# Nanobody replacements against a bacterial DUF427 domain-containing protein

Target, a DUF427 domain-containing protein: MPRAIWNGRVIAESDDTVVVEGNHYFPRDAVRSEYLRASEKHTICVWKGRASYFSLQAEDERAEDAAWFYPKPFRPAARIGGRVAFGSGITIGE

Starting nanobody (both chains are numbered sequentially): QVQLVESGGGLVQVGGSLRLSCVVSGSTFDDGSIGWYRQAPGKRREMVADIFSDGWPLYAGSVKGRFTISRDNAKKTSYLQMNNVKPEDTGVYYCRLVGGKSYWGQGTQVTVSS

In silico complex, binder last:
Amino acid sequence: MPRAIWNGRVIAESDDTVVVEGNHYFPRDAVRSEYLRASEKHTICVWKGRASYFSLQAEDERAEDAAWFYPKPFRPAARIGGRVAFGSGITIGE
Amino acid sequence: QVQLVESGGGLVQVGGSLRLSCVVSGSTFDDGSIGWYRQAPGKRREMVADIFSDGWPLYAGSVKGRFTISRDNAKKTSYLQMNNVKPEDTGVYYCRLVGGKSYWGQGTQVTVSS
Repeated sequence: MPRAIWNGRVIAESDDTVVVEGNHYFPRDAVRSEYLRASEKHTICVWKGRASYFSLQAEDERAEDAAWFYPKPFRPAARIGGRVAFGSGITIGE
Repeated sequence: QVQLVESGGGLVQVGGSLRLSCVVSGSTFDDGSIGWYRQAPGKRREMVADIFSDGWPLYAGSVKGRFTISRDNAKKTSYLQMNNVKPEDTGVYYCRLVGGKSYWGQGTQVTVSS
């Protein structure tokens, strides 16, 4: 079962991830949302659409712009719509 | 010129309920996340709740199960329903709209009395 681990914390865990370009996209109900903070950062991918970013926050620890999701993906990326992926600094374990 | 106006603050007794509103003007509203932050005296501003354009809500652990955030895109308004309030919920509540940058309201005071 894939787990996203940040500083020893399991922040997401699910058997229902979608892997795209080496990133595990977790269902939003599998994400510990208390760690997520909305970021001003957005990026545009020509085939996935516009990503919205999160920073991670726990106690005194913060990882800037360490997660993202596509709330309104382009059709080729529909299967990752609304799912959350995590960047470098977050370990995907099993 | 984006403007955010909070309303609905005031005095509420412990265990009571209060509903905050944030009306947005000068923005499409539909593209951004809209959220609520609070600052107690002597403390840093902290996230309370946020809701994304697709309707996904996020909550701080301290309010989950007690507060509910919603948005009405037709009225360009976000609501924060505060139930079972506690003394630690006292503070100034700010509305935040996030698109390509953040816009902030001027805040509304919530005071929880015993």

All structures and binding outcomes here are predicted by computation, not measured.

## CDR2 and the target's strands

Swapped into the starting design, Y59Q is predicted to leave binding about the same. This CDR2 position only grazes target helix residues S33 and E34 as either tyrosine or glutamine, so the ring probably contributes little. The starting sequence remains the working design.

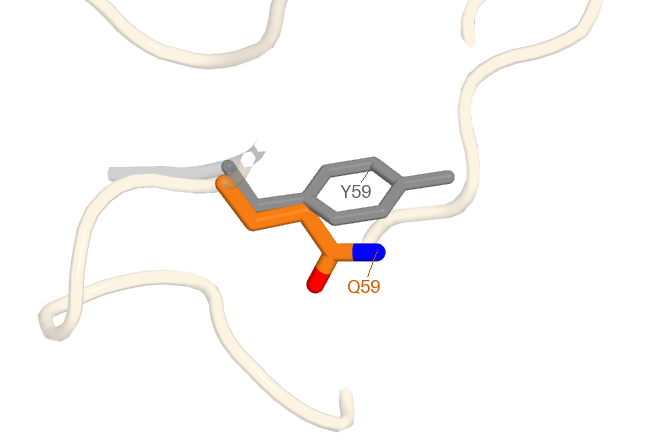
Binder Y59Q is shown with no target residue close enough to draw; close-ups colour old side chains gray, new ones orange and target residues blue. Only one of the repeated predictions is pictured each time, with dashes for its possible hydrogen bonds; the text counts only contacts that most of the models share.

The F52G/G99L mutant is predicted to bind far less tightly than the working design and is dropped. Binder F52, in CDR2, normally rests against target A38, F54 and F69, while the backbone of CDR3 G99 hydrogen-bonds to target H42. The mutant has no reliable pose, and either the missing ring or the added leucine could be responsible.

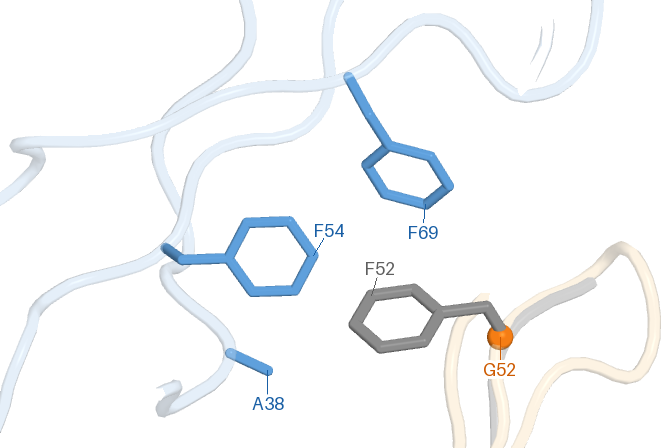
Binder F52G is laid onto the earlier pose beside target A38, F54 and F69.

F52L with V98I may render the binder less potent, according to the prediction, and the pair is not kept. Leucine still meets target F54 and F69 but loses A38, while CDR3 position 98 stays against target E40. Binder W56 also loses target F69, and binder R96 loses its hydrogen bond to the A38 backbone. The weakened hold around A38 may account for the decline.

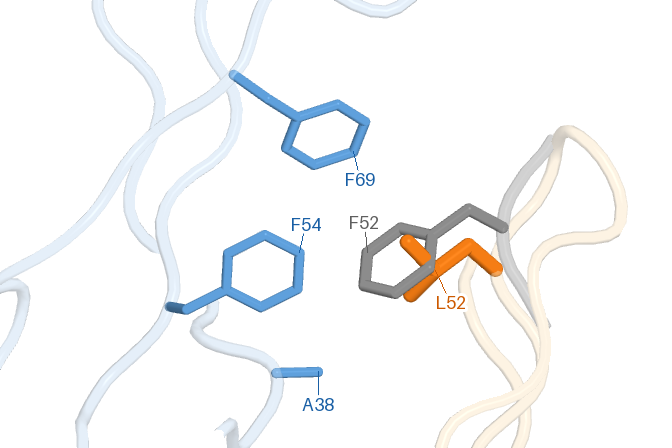
Binder F52L is shown with target A38, F54 and F69.

As for S33I with F52V, the binder ends up with far worse predicted binding, and the working design stands. Binder S33, in CDR1, lies at the edge of target A38, which F52 also contacts. Two β-branched side chains may fit poorly there, but no dependable pose emerges to show which is at fault.

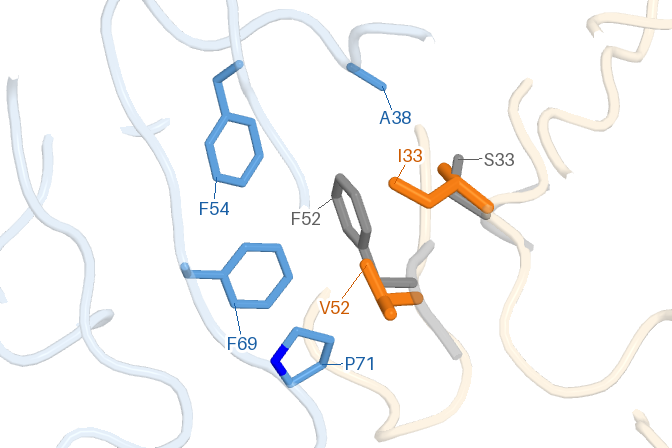
Binder F52V and S33I are laid onto the earlier pose near target A38, F54, F69 and P71.

Introduced into the working design, W56E with K101Y produces a large predicted loss in binding and is discarded. The CDR2 tryptophan lies against target R28, L36, F54, F69 and V84, a mostly nonpolar surface ill suited to a carboxylate. The mutant docks differently, with E56 forming a backbone hydrogen bond to target R50 and a salt bridge to K72. CDR3 position 101 trades a faint contact with target E40 for one with V46. Loss of the indole is the likelier cause, though it is not isolated.

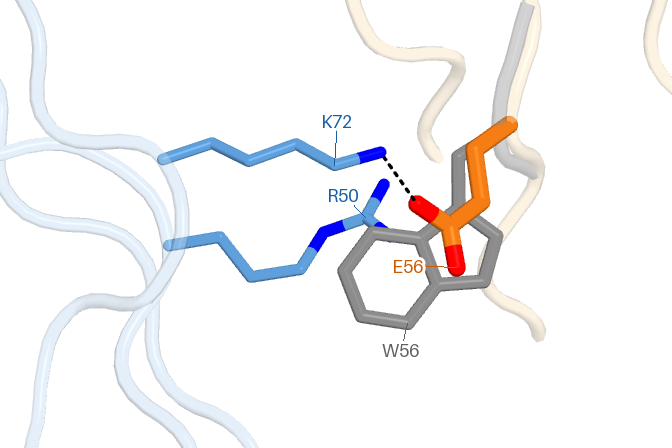
Binder W56E is shown with target R50 and K72, with the old binder laid onto the new pose.

## CDR1 beside target A38

Swapped in together, D30S and S33T impair predicted binding and are not retained. These CDR1 positions brush target K72 and A38, respectively, both before and after. The notable change lies elsewhere, as binder R96 loses its hydrogen bond to the target A38 backbone.

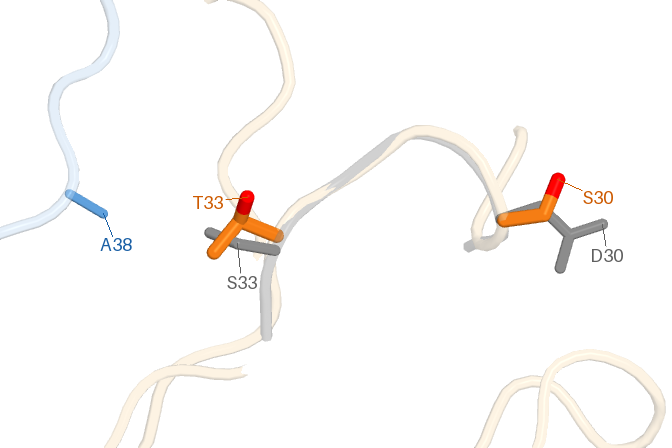
Binder D30S and S33T are shown with target A38.

The single S33T mutant is also predicted to bind less tightly than the working design, so serine stays. Threonine remains marginal to target A38, but binder W56 loses target L36. The extra methyl group may disturb the seating of neighbouring CDR2, and it could explain the preceding result without any effect of D30S.

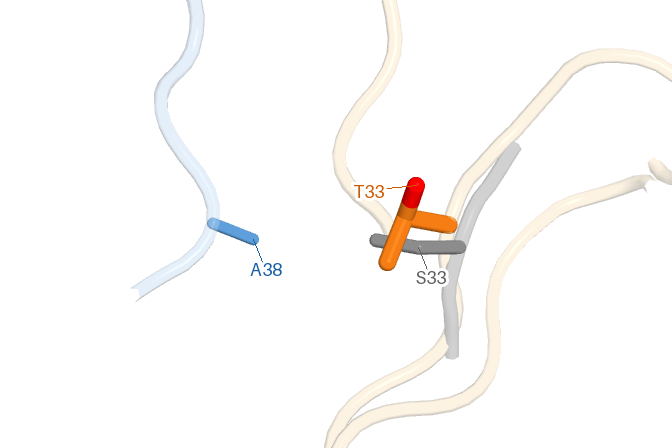
Binder S33T is shown beside target A38.

## CDR3 and the CDR2 contacts

G100A is expected to leave the binder about equally potent and is not adopted. The CDR3 glycine skims target E40 and R50, and alanine skims only E40. The backbone hydrogen bond from binder G99 to target H42 disappears at no evident cost, suggesting that it is dispensable.

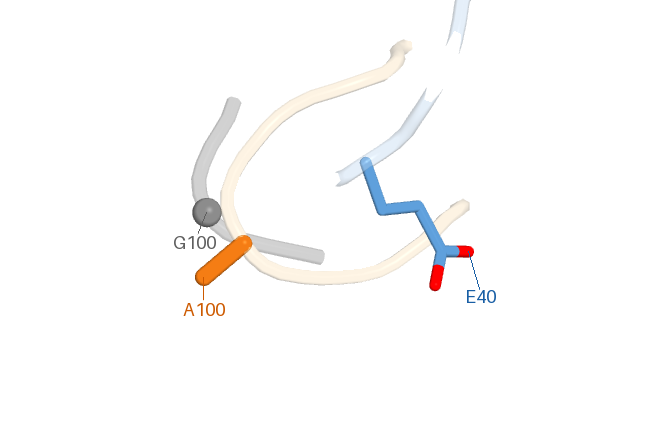
Binder G100A is shown beside target E40.

As for W56F with G99L, computed binding ends up far worse, and neither is kept. Phenylalanine offers less surface than tryptophan to the patch around target L36 and F54, and leucine adds bulk where the binder backbone meets target H42. No trustworthy pose results. G99L also appears in the earlier mutant with F52G, so this loss cannot be assigned to the smaller ring alone.

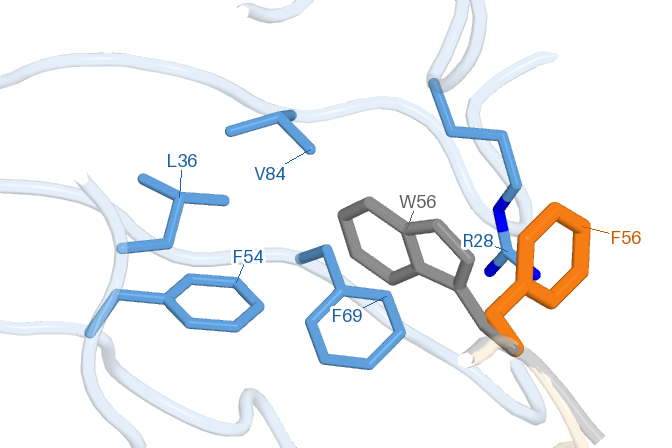
Binder W56F is laid onto the earlier pose with target R28, L36, F54, F69 and V84.

Introduced into the working design, F52T with V98I produces a predicted gain in binding, and this mutant becomes the working design. Threonine keeps target F54 and F69, and I98 lies against target E40. As with F52L/V98I, position 52 and binder R96 let go of target A38, and binder W56 loses F69. Here, however, binder D50 packs against A38 and hydrogen-bonds to its backbone.

The two mutants differ only at position 52, so threonine is favored over leucine, perhaps because its small polar side chain lets D50 reach the target strand. The contribution of V98I remains unknown.

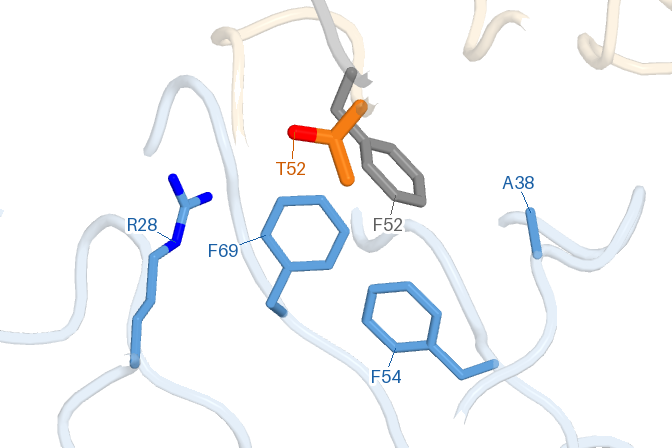
Binder F52T is shown with target R28, A38, F54 and F69.

## The margins of CDR1 and CDR3

Swapped into the new working design, I34V does not appreciably alter predicted binding and is left out. Neither side chain at this CDR1 position makes steady contact with the target. Binder D50 stops packing against target A38, apparently with little consequence.

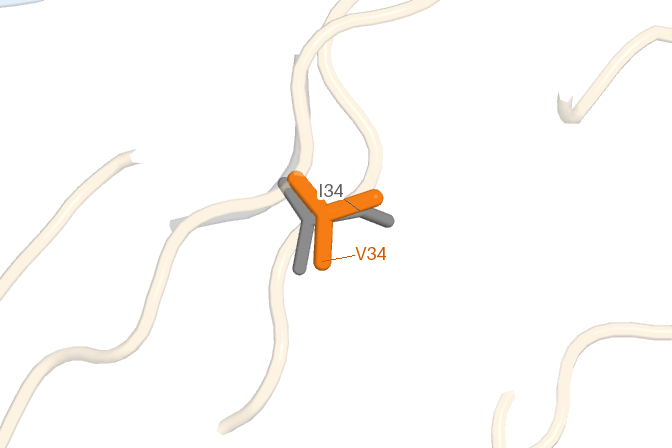
Binder I34V is shown with no target residue close enough to draw.

The G32A/G100A mutant is predicted to bind more tightly, and both replacements enter the working design. CDR1 position 32 has no persistent target contact either way, while position 100 stays lightly against target E40 and H42 and leaves R50. These contacts do not explain the gain, although alanine may stiffen the loops. G100A alone was neutral in a different background, so neither replacement can take sole credit.

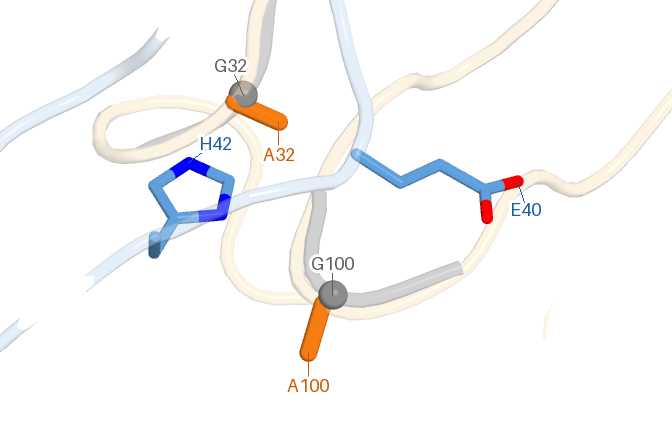
Binder G100A and G32A are shown with target E40 and H42.

## Polar contacts and their neighbours

D54E with L58V may render the binder less potent, as modelled, and the pair is set aside. In CDR2, D54 forms a salt bridge with target R28. The longer glutamate instead hydrogen-bonds to target S52, still touching P71, while V58 keeps target L36 and F54 and adds S33.

The pose shifts: binder W56 exchanges target V31 and L36 for F69 and G82, binder T52 loses F69, and framework R44 pairs with target D60. The new contacts apparently fail to compensate, though either replacement could drive the shift.

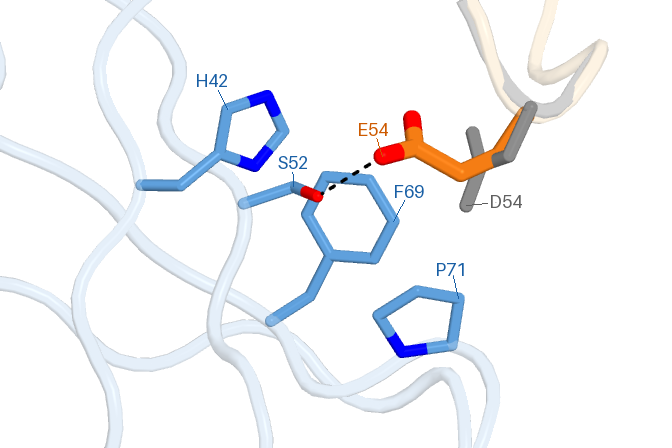
Binder D54E is shown with target H42, S52, F69 and P71, with the old binder laid onto the new pose.

As for R96L with I98L, the binder ends up with much poorer predicted binding, and the working design is unchanged. CDR3 R96 forms a salt bridge with target E40 in this background, whereas uncharged L96 makes no steady contact. L98 keeps target A38 and E40 but loses S39. Binder D50 also releases A38, and binder L58 releases L36. Removal of the charge pair is a plausible cause, but it is not tested alone.

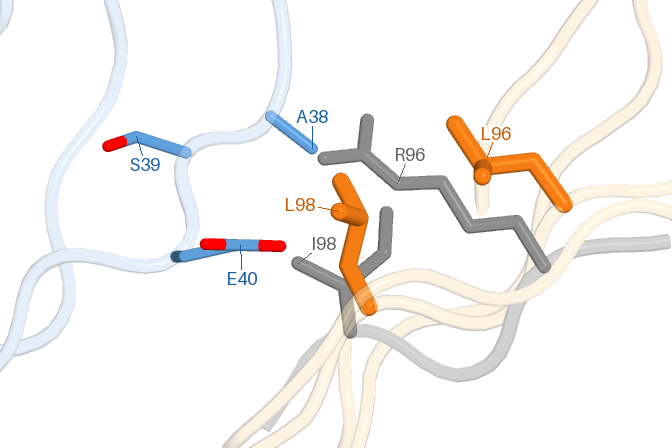
Binder I98L and R96L are shown with target A38, S39 and E40.

Introduced on its own, S33L produces a large loss in computed binding and is discarded. The binder's serine only just reaches target A38, while leucine presses on target F54 in a different pose. Together with the threonine and isoleucine mutants, this suggests that the position has little room for anything larger than serine.

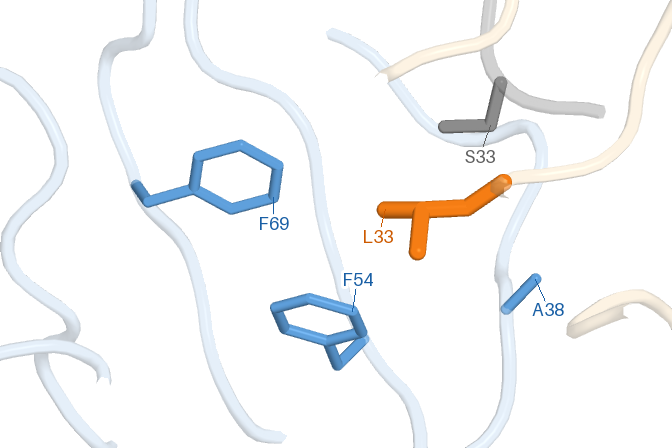
Binder S33L is shown with target A38, F54 and F69.

Swapped into the working design, G99N boosts predicted binding and is carried forward. Glycine here makes only glancing contact with target E40 and H42, whereas asparagine hydrogen-bonds to target R50. This CDR3 position can therefore accept a side chain, and a polar amide may suit its charged surroundings better than the leucine tried earlier.

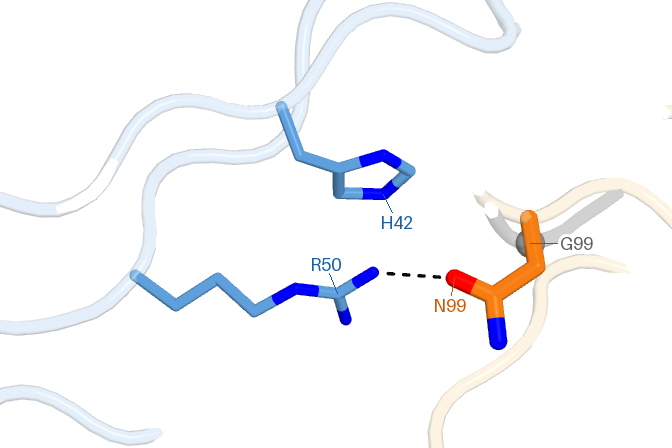
Binder G99N is shown with target H42 and R50.

## The assembled interface

The best design carries G32A, F52T, V98I, G99N and G100A. It has a confidently modelled interface and is predicted to bind far better than the starting nanobody.

Final sequence: QVQLVESGGGLVQVGGSLRLSCVVSGSTFDDASIGWYRQAPGKRREMVADITSDGWPLYAGSVKGRFTISRDNAKKTSYLQMNNVKPEDTGVYYCRLINAKSYWGQGTQVTVSS

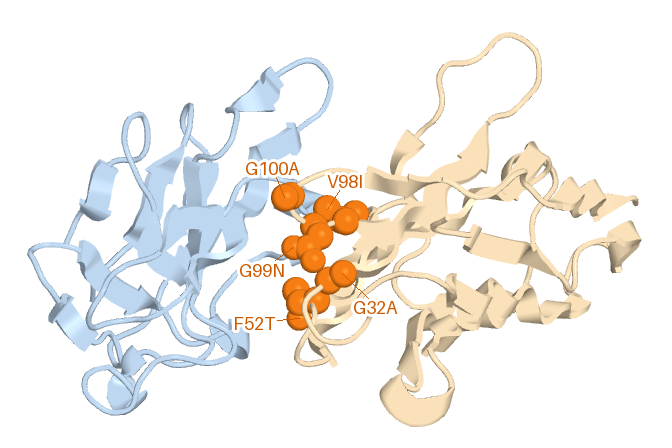
The whole final complex is shown with the target pale blue, the binder pale orange and side chains that differ from the start as orange spheres.

## What the target wants from a binder

The predictions favor a nonpolar CDR2 centre, with binder W56 covering target R28, V31, L36, F54 and V84, and binder L58 against L36 and F54. At binder position 52, threonine is preferred to leucine and accompanies a hydrogen bond from binder D50 to the target A38 backbone.

Around this centre, the favored design matches the target's charged residues. Binder D54 pairs with target R28, framework K64 with E34, and R96 with E40, which binder I98 and S102 also contact. Binder N99 and the D31 backbone hydrogen-bond to target R50. Of these polar contacts, only that of N99 is supported by a single replacement.

The clearest thing to avoid is enlarging binder S33. The predictions also disfavor replacing W56, D54, L58 or R96 and placing leucine at position 99, although that evidence comes from paired replacements. Binder positions 34 and 59 tolerate the changes tried, with no predicted gain.